# Tuning a nanobody against glycine cleavage system H protein

The target was the H protein of *Thermoanaerobacter* sp., the lipoyl-bearing carrier of the glycine cleavage system. The binding site spanned helices, strands and loops, mixing hydrophobic and charged side chains.

Target sequence: MEVLEGLYYSKDHEWVKVEGDKAYIGITDYAQHSLGNIVYIELPEVGAELSAGDVLGVVESVKAASDVYTPVDGKVLEVNNAIVDDPSLVNNDPYGSWMALVELKDKSQLDNLMTAEEYKKFLDEE

Starting nanobody: QLQLVETGGGLVKPGGSLRLSCVVSGFNLDVYAMAWVRQAPGKELEWVSSIGGGRGRTYYEDSVKGRFTISTDNAKNTLYLQMSSLKPEDTAVYYCARLLFSAYRSTELISHWGQGTQVTVSS

A model of the two together, with the target as the first chain:
Amino acid sequence: MEVLEGLYYSKDHEWVKVEGDKAYIGITDYAQHSLGNIVYIELPEVGAELSAGDVLGVVESVKAASDVYTPVDGKVLEVNNAIVDDPSLVNNDPYGSWMALVELKDKSQLDNLMTAEEYKKFLDEE
Amino acid sequence: QLQLVETGGGLVKPGGSLRLSCVVSGFNLDVYAMAWVRQAPGKELEWVSSIGGGRGRTYYEDSVKGRFTISTDNAKNTLYLQMSSLKPEDTAVYYCARLLFSAYRSTELISHWGQGTQVTVSS
């Protein structure tokens, strides 16, 4: 399972890539591998105001459905419609297949997330 | 050793209530997503309820919504299923399961299973 350096990780297997006051959010390589072939994705509405722990979207595979949670507060600035049109992009390139770009409200929330090293340890315990 | 042990099953009349317990060992319950699944005689395994994710979010199969409640007691490392308004069609062996991560509507993301506990709903 690939774990990209420089990202923040949740224990629900979401990644967060911070760029200034914004962040991209997606699911990890572990999550897409566990789900199997992804066939359907729901994304939030642009302009939605999300709180940490809110449902960001839904990912459905041939095996199961999973809610995807936002690890951080934020207003949705953009959604990645390419993965709605081709959900298999998430399987092939999970770290390039972001779901939403949000405007960060409280960067201190990143302190609740794992570094790549901590997430690797977390996966070894699973 | 990972171990999941279900208890609390039994014979109950329609409309009755039961609370199933699943004592876990070998892992910390509050870190992992968990599920209850069931198998009626001669039927396929059916997902009933899941609990997990960062905020302990719960999910229920449509036929049990409003009647069943999944919960955890992390101090006791115990998962519960409170079942109310039981119907004959709820008769099954109920299994406690640890999931690979939080998911619903499927039995395919189960990493570990318990031995099961029998629930019989009959007049």

All structures and binding effects described here came from computation, not measurement. Residues are numbered sequentially along each chain, without an antibody numbering scheme. Each round was compared with the parent, meaning the best design up to that point.

## Round 1: F101→M and R105→S

The takeaway for F101→M with R105→S was that predicted binding improved. In the binder's CDR3 loop, methionine kept phenylalanine's contacts with target S34 and L35 and traded target H13 for A31. Binder L100 also settled against target S34.

Serine gave up arginine's salt bridge to target E60, so that bridge appeared dispensable. This round alone could not divide the credit, and both substitutions were carried forward.

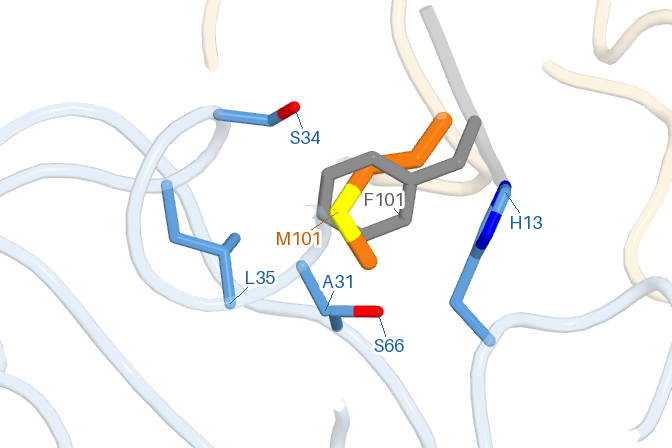
F101→M, with the old side chain in gray, the new one in orange, and target residues including A31, S34 and L35 in blue. The close-ups each come from a single predicted structure, whose polar contacts are dashed; some don't hold up in repeat predictions, and the text doesn't count them.

## Round 2: L100→G and S102→Y

L100→G with S102→Y was predicted to be strongly unfavorable. The parent's L100 rested on target S34, while backbone hydrogen bonds tied L100 to target Y30 and S102 to target S66. The variant could not be placed reliably. Glycine may have loosened the loop, or tyrosine may have crowded it. The parent stayed.

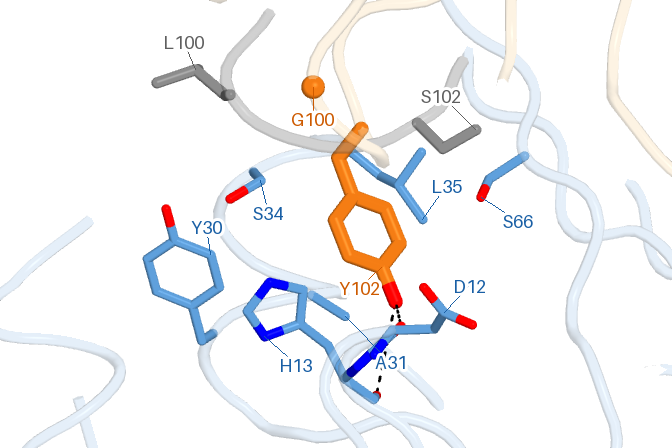
L100→G and S102→Y near target Y30, S34 and S66.

## Round 3: R55→D and Y59→R

With R55→D and Y59→R, modelled binding was weaker than the parent's. In CDR2, R55 had hydrogen-bonded to the backbone of target A52 and lain against target G53, whereas aspartate sat against target Y69. R59 replaced tyrosine's hydrogen bonds to target D67 and Y69 with a salt bridge to D67.

Adding an acid beside this acidic surface may have outweighed the new bridge. Neither substitution was kept.

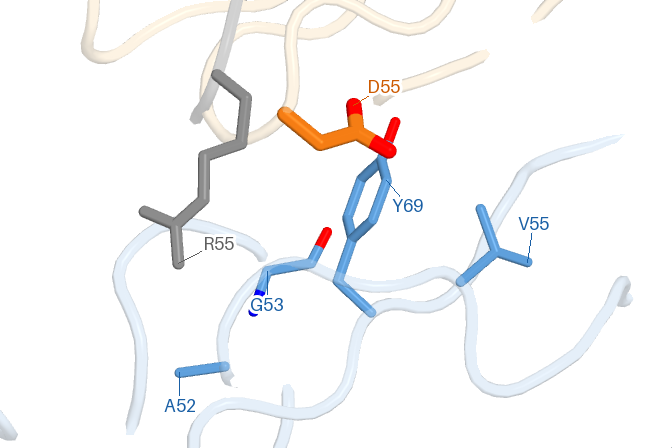
R55→D near target A52, G53 and Y69.

## Round 4: M101→F

Putting M101→F into the parent loosened its predicted grip. Phenylalanine reached target H13 and S66 as well as A31, S34 and L35, but neighboring binder L100 lost its contact with target S34.

This reversal isolated position 101 and supported keeping methionine. A flexible chain probably fitted these helical residues better than a rigid ring, even though the ring touched more of the target.

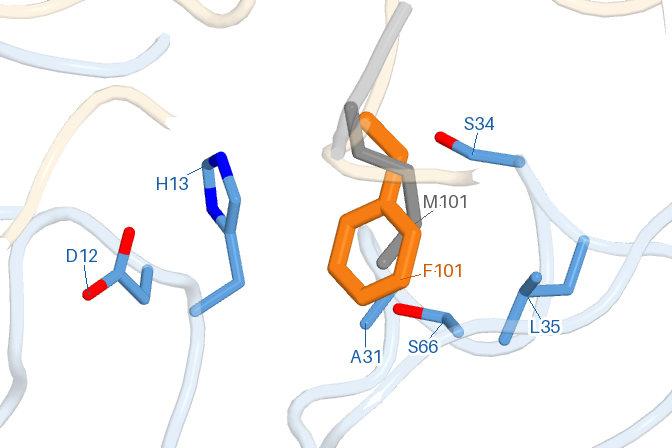
M101→F among target H13, A31, S34, L35 and S66.

## Round 5: L100→S and S102→R

The interaction made by the L100→S, S102→R variant lost much of its computed strength. No dependable arrangement emerged to replace the parent's contacts with target Y30, S34 and S66. As in round 2, position 100 shrank while 102 grew, so lost packing and added bulk remained equally plausible causes. Both substitutions were dropped.

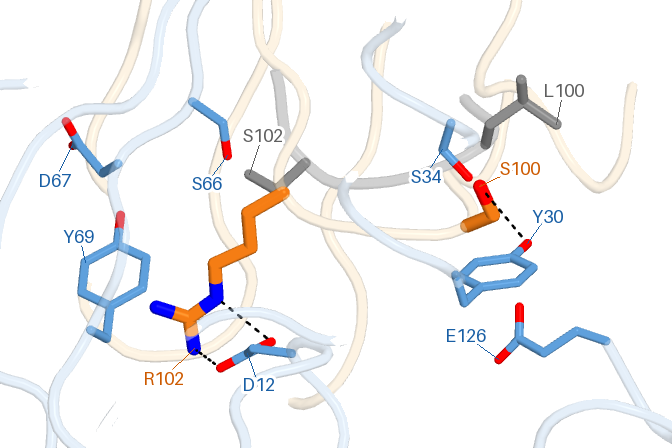
L100→S and S102→R near target D12, Y30, S34 and S66.

## Round 6: Y104→T and S106→D

In CDR3, Y104→T with S106→D sharply weakened predicted binding. Y104 had paired backbone to backbone with target A65, covered the A65–D67 strand and hydrogen-bonded to D67. Binder S106 had bonded to the backbone of target K63.

The variant's placement was uncertain. Threonine may have been too small to cover the strand, and aspartate cannot normally donate a side-chain hydrogen bond as serine can. The parent stood.

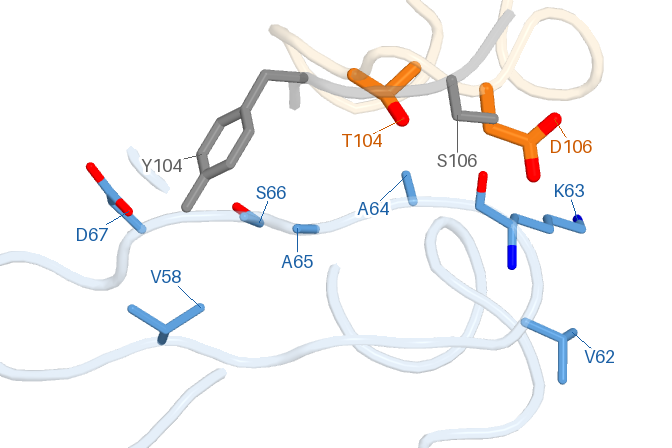
Y104→T and S106→D, laid onto the parent's pose, near target K63, A65 and D67.

## Round 7: G53→D and M101→I

For G53→D with M101→I, predicted binding held about steady. Binder G53 had only grazed target D12, and aspartate brought a like charge close to it. Isoleucine kept the packing on target S34 and L35, exchanging A31 for H13 and Y30.

Both substitutions may have been tolerated, or their effects may have cancelled. Neither was adopted.

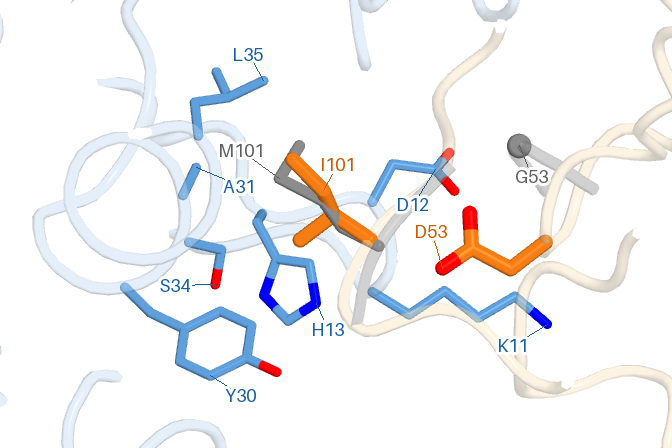
Binder G53→D and M101→I near target D12, S34 and L35.

## Round 8: R57→D and M101→D

R57→D with M101→D was computed to be highly unfavorable. R57 had hydrogen-bonded to the backbone of target G53 and leaned on target Y69, while M101 had nestled against target A31, S34 and L35.

The variant had no convincing bound structure and was set aside. Repulsion from the acidic surface at 57, or the cost of burying a charge at 101, could explain the loss.

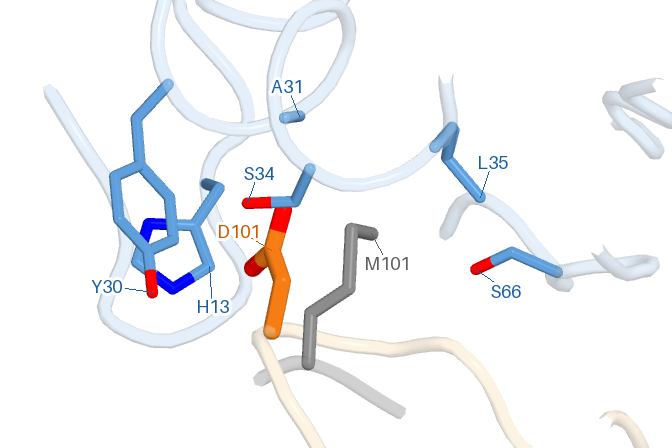
M101→D, laid onto the parent's pose, near target A31, S34 and L35.

## Round 9: Y59→K

In the Y59→K variant, modelled binding was stronger than in the parent. Lysine exchanged tyrosine's hydrogen bonds to target D67 and Y69 for a salt bridge with D67. Charge pairing apparently outweighed the packing lost elsewhere, by binder R55 on target G53 and binder Y104 on target D67.

Arginine had made the same bridge in round 3, hinting that R55→D was the liability there. K59 was carried forward.

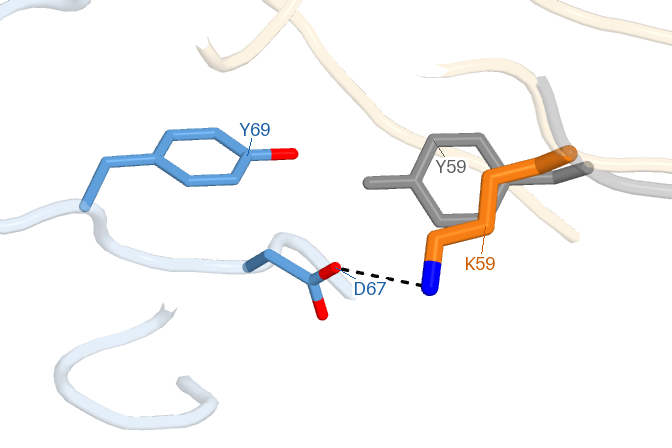
Y59→K beside target D67 and Y69.

## Round 10: V31→L and S102→P

Grafting V31→L and S102→P onto the parent improved its predicted grip. In CDR1, leucine kept valine's contact with target F122, and binder Y32 joined it there. Proline preserved the backbone hydrogen bond to target S66 and added packing against target D12. Binder R55 regained target G53 and formed a salt bridge with target D54.

Proline may have stiffened CDR3 in a useful shape, and leucine may have fitted F122 better. Their effects were not separated, and both joined the parent.

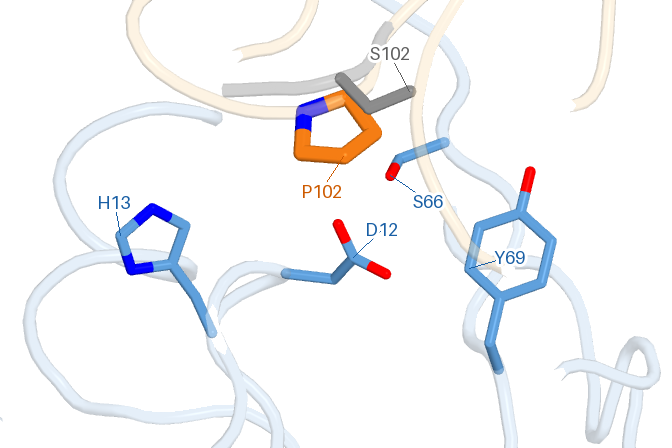
S102→P near target D12, H13, S66 and Y69.

## Round 11: G53→S and Y104→K

With G53→S and Y104→K, the computed interaction fell far below the parent's. Binder G53 had brushed target K11, D12 and Y69, and Y104 had lain along target A65 and S66.

With no trustworthy structure for the variant, the cause remained open. Serine may have cramped CDR2, or lysine may have been a poor substitute for a flat ring. The parent was retained.

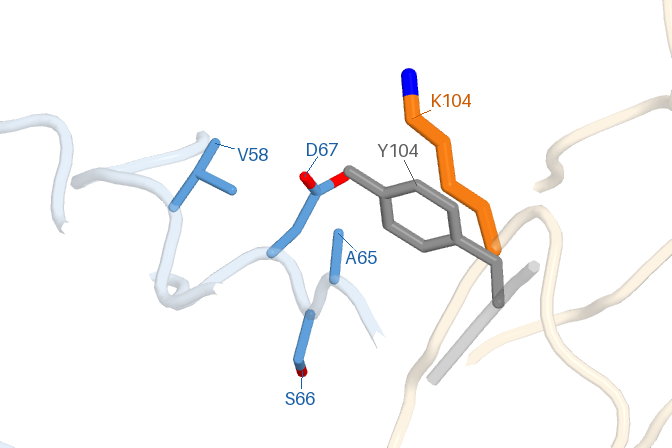
Y104→K near target V58, A65, S66 and D67.

## Round 12: R55→S and R98→N

R55→S in CDR2 and R98→N in CDR3 greatly weakened predicted binding. Serine hydrogen-bonded to target D12 but surrendered arginine's hold on the target's A52–D54 loop, and binder G54 lost its own bond to D12. R98 had only skimmed target E126, and asparagine made no lasting contact.

Losing R55 was the more visible cause, although R98 may have supported the shape of CDR3. Both arginines stayed.

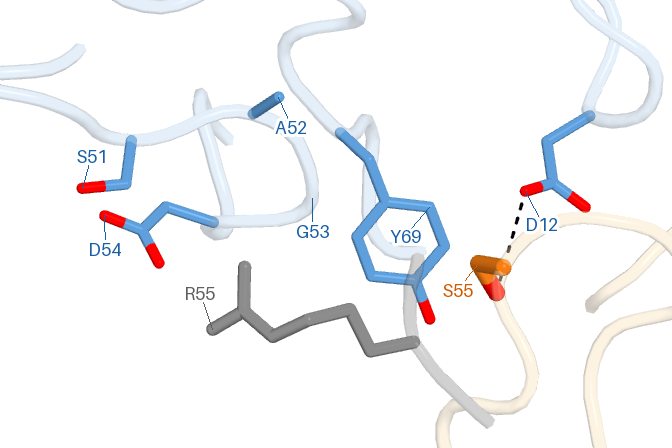
R55→S near target D12, A52, G53 and D54.

## Round 13: Y104→R

The takeaway for Y104→R was that predicted binding deteriorated steeply. Arginine kept the backbone pairing with target A65, reached target V58 and made a salt bridge to D67, but no longer packed against S66. Farther away, binder L31 lost target F122, and R55 lost target G53 and D54.

Tyrosine's ring may have helped seat the whole nanobody in a way a salt bridge could not. Y104 was kept.

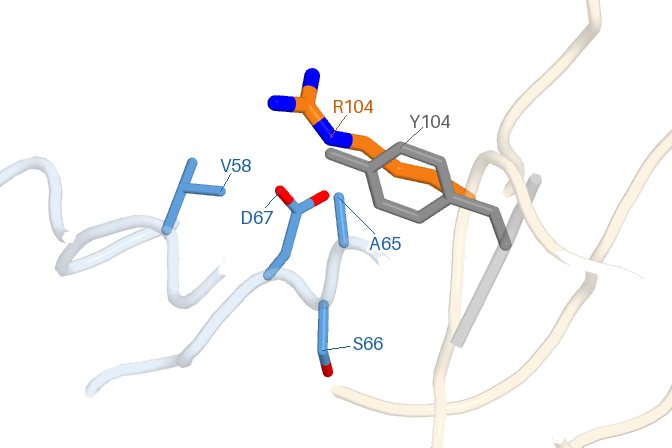
Y104→R beside target V58, A65, S66 and D67.

## Round 14: A103→S

A103→S had essentially no predicted effect. Both side chains made only glancing contact with target A64, A65 and S66, probably leaving the hydroxyl little to do. Binder L31 lost its contact with target F122 at no evident cost. The parent kept alanine.

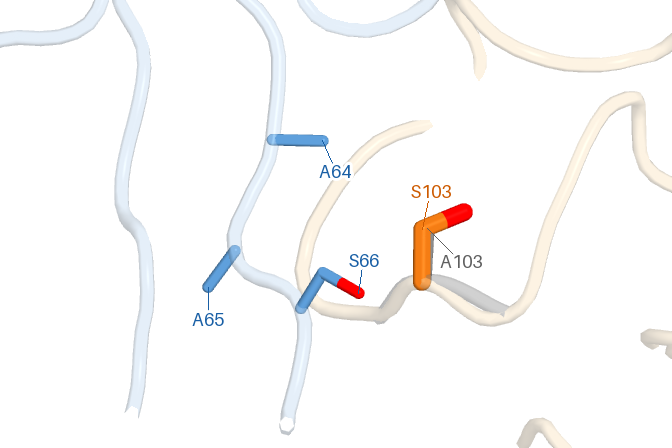
A103→S near target A64, A65 and S66.

## Round 15: P102→N

In the P102→N variant, modelled binding was far weaker than in the parent. Asparagine hydrogen-bonded to target D12, moved the backbone bond from target S66 to D67, and touched target Y69. Binder L31 shifted to target K11, both L31 and Y32 left target F122, and G54 lost its bond to target D12.

The new local bonds seemed to come at the expense of the wider fit, so proline remained.

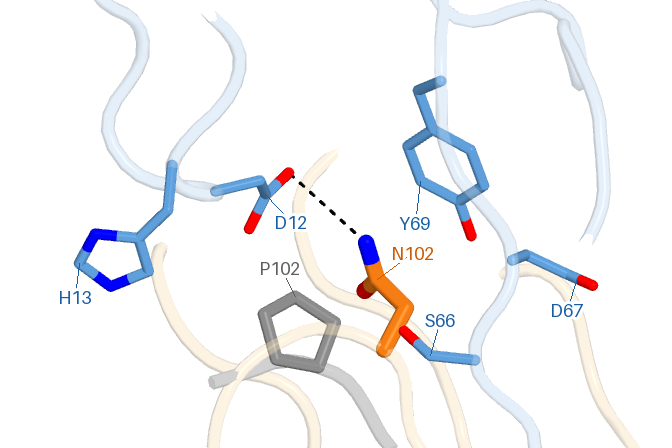
P102→N near target D12, S66, D67 and Y69.

## The resulting design

The best design came from round 10 and was predicted to bind far better than the start, with a confidently modelled interface. It carried V31→L, Y59→K, F101→M, S102→P and R105→S.

Final sequence: QLQLVETGGGLVKPGGSLRLSCVVSGFNLDLYAMAWVRQAPGKELEWVSSIGGGRGRTKYEDSVKGRFTISTDNAKNTLYLQMSSLKPEDTAVYYCARLLMPAYSSTELISHWGQGTQVTVSS

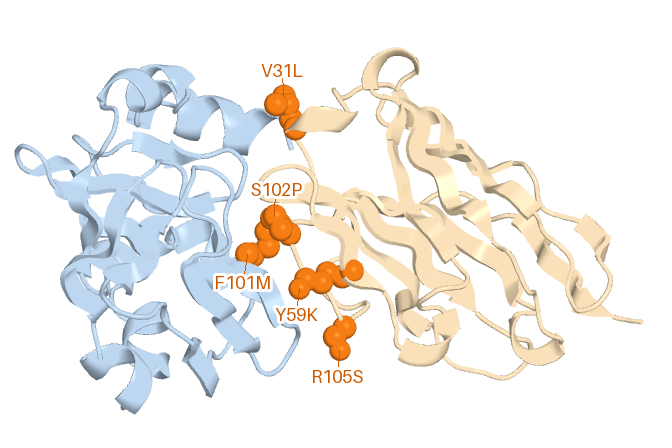
The final complex, with the target in pale blue, the binder in pale orange and side chains that differ from the start as orange spheres.

## What this target wants

In CDR3, the predictions favor hydrophobic L100 and M101 against the target's helical patch around S34, with methionine preferred over phenylalanine. They favor proline at 102 and tyrosine at 104 along the target's A65–D67 strand. Position 103 tolerated serine, and a salt bridge from 105 appeared unnecessary.

In CDR2, they favor long, positive side chains: R55 and R57 toward target D54, and K59 toward target D67. In CDR1, L31 and Y32 supply hydrophobic contact with target F122.

The predictions argue against trading Y104 or P102 for extra polar contacts. They also disfavor acids at 55, 57 or 101, and small residues at 100 combined with bulky ones at 102, though that evidence came only from paired substitutions.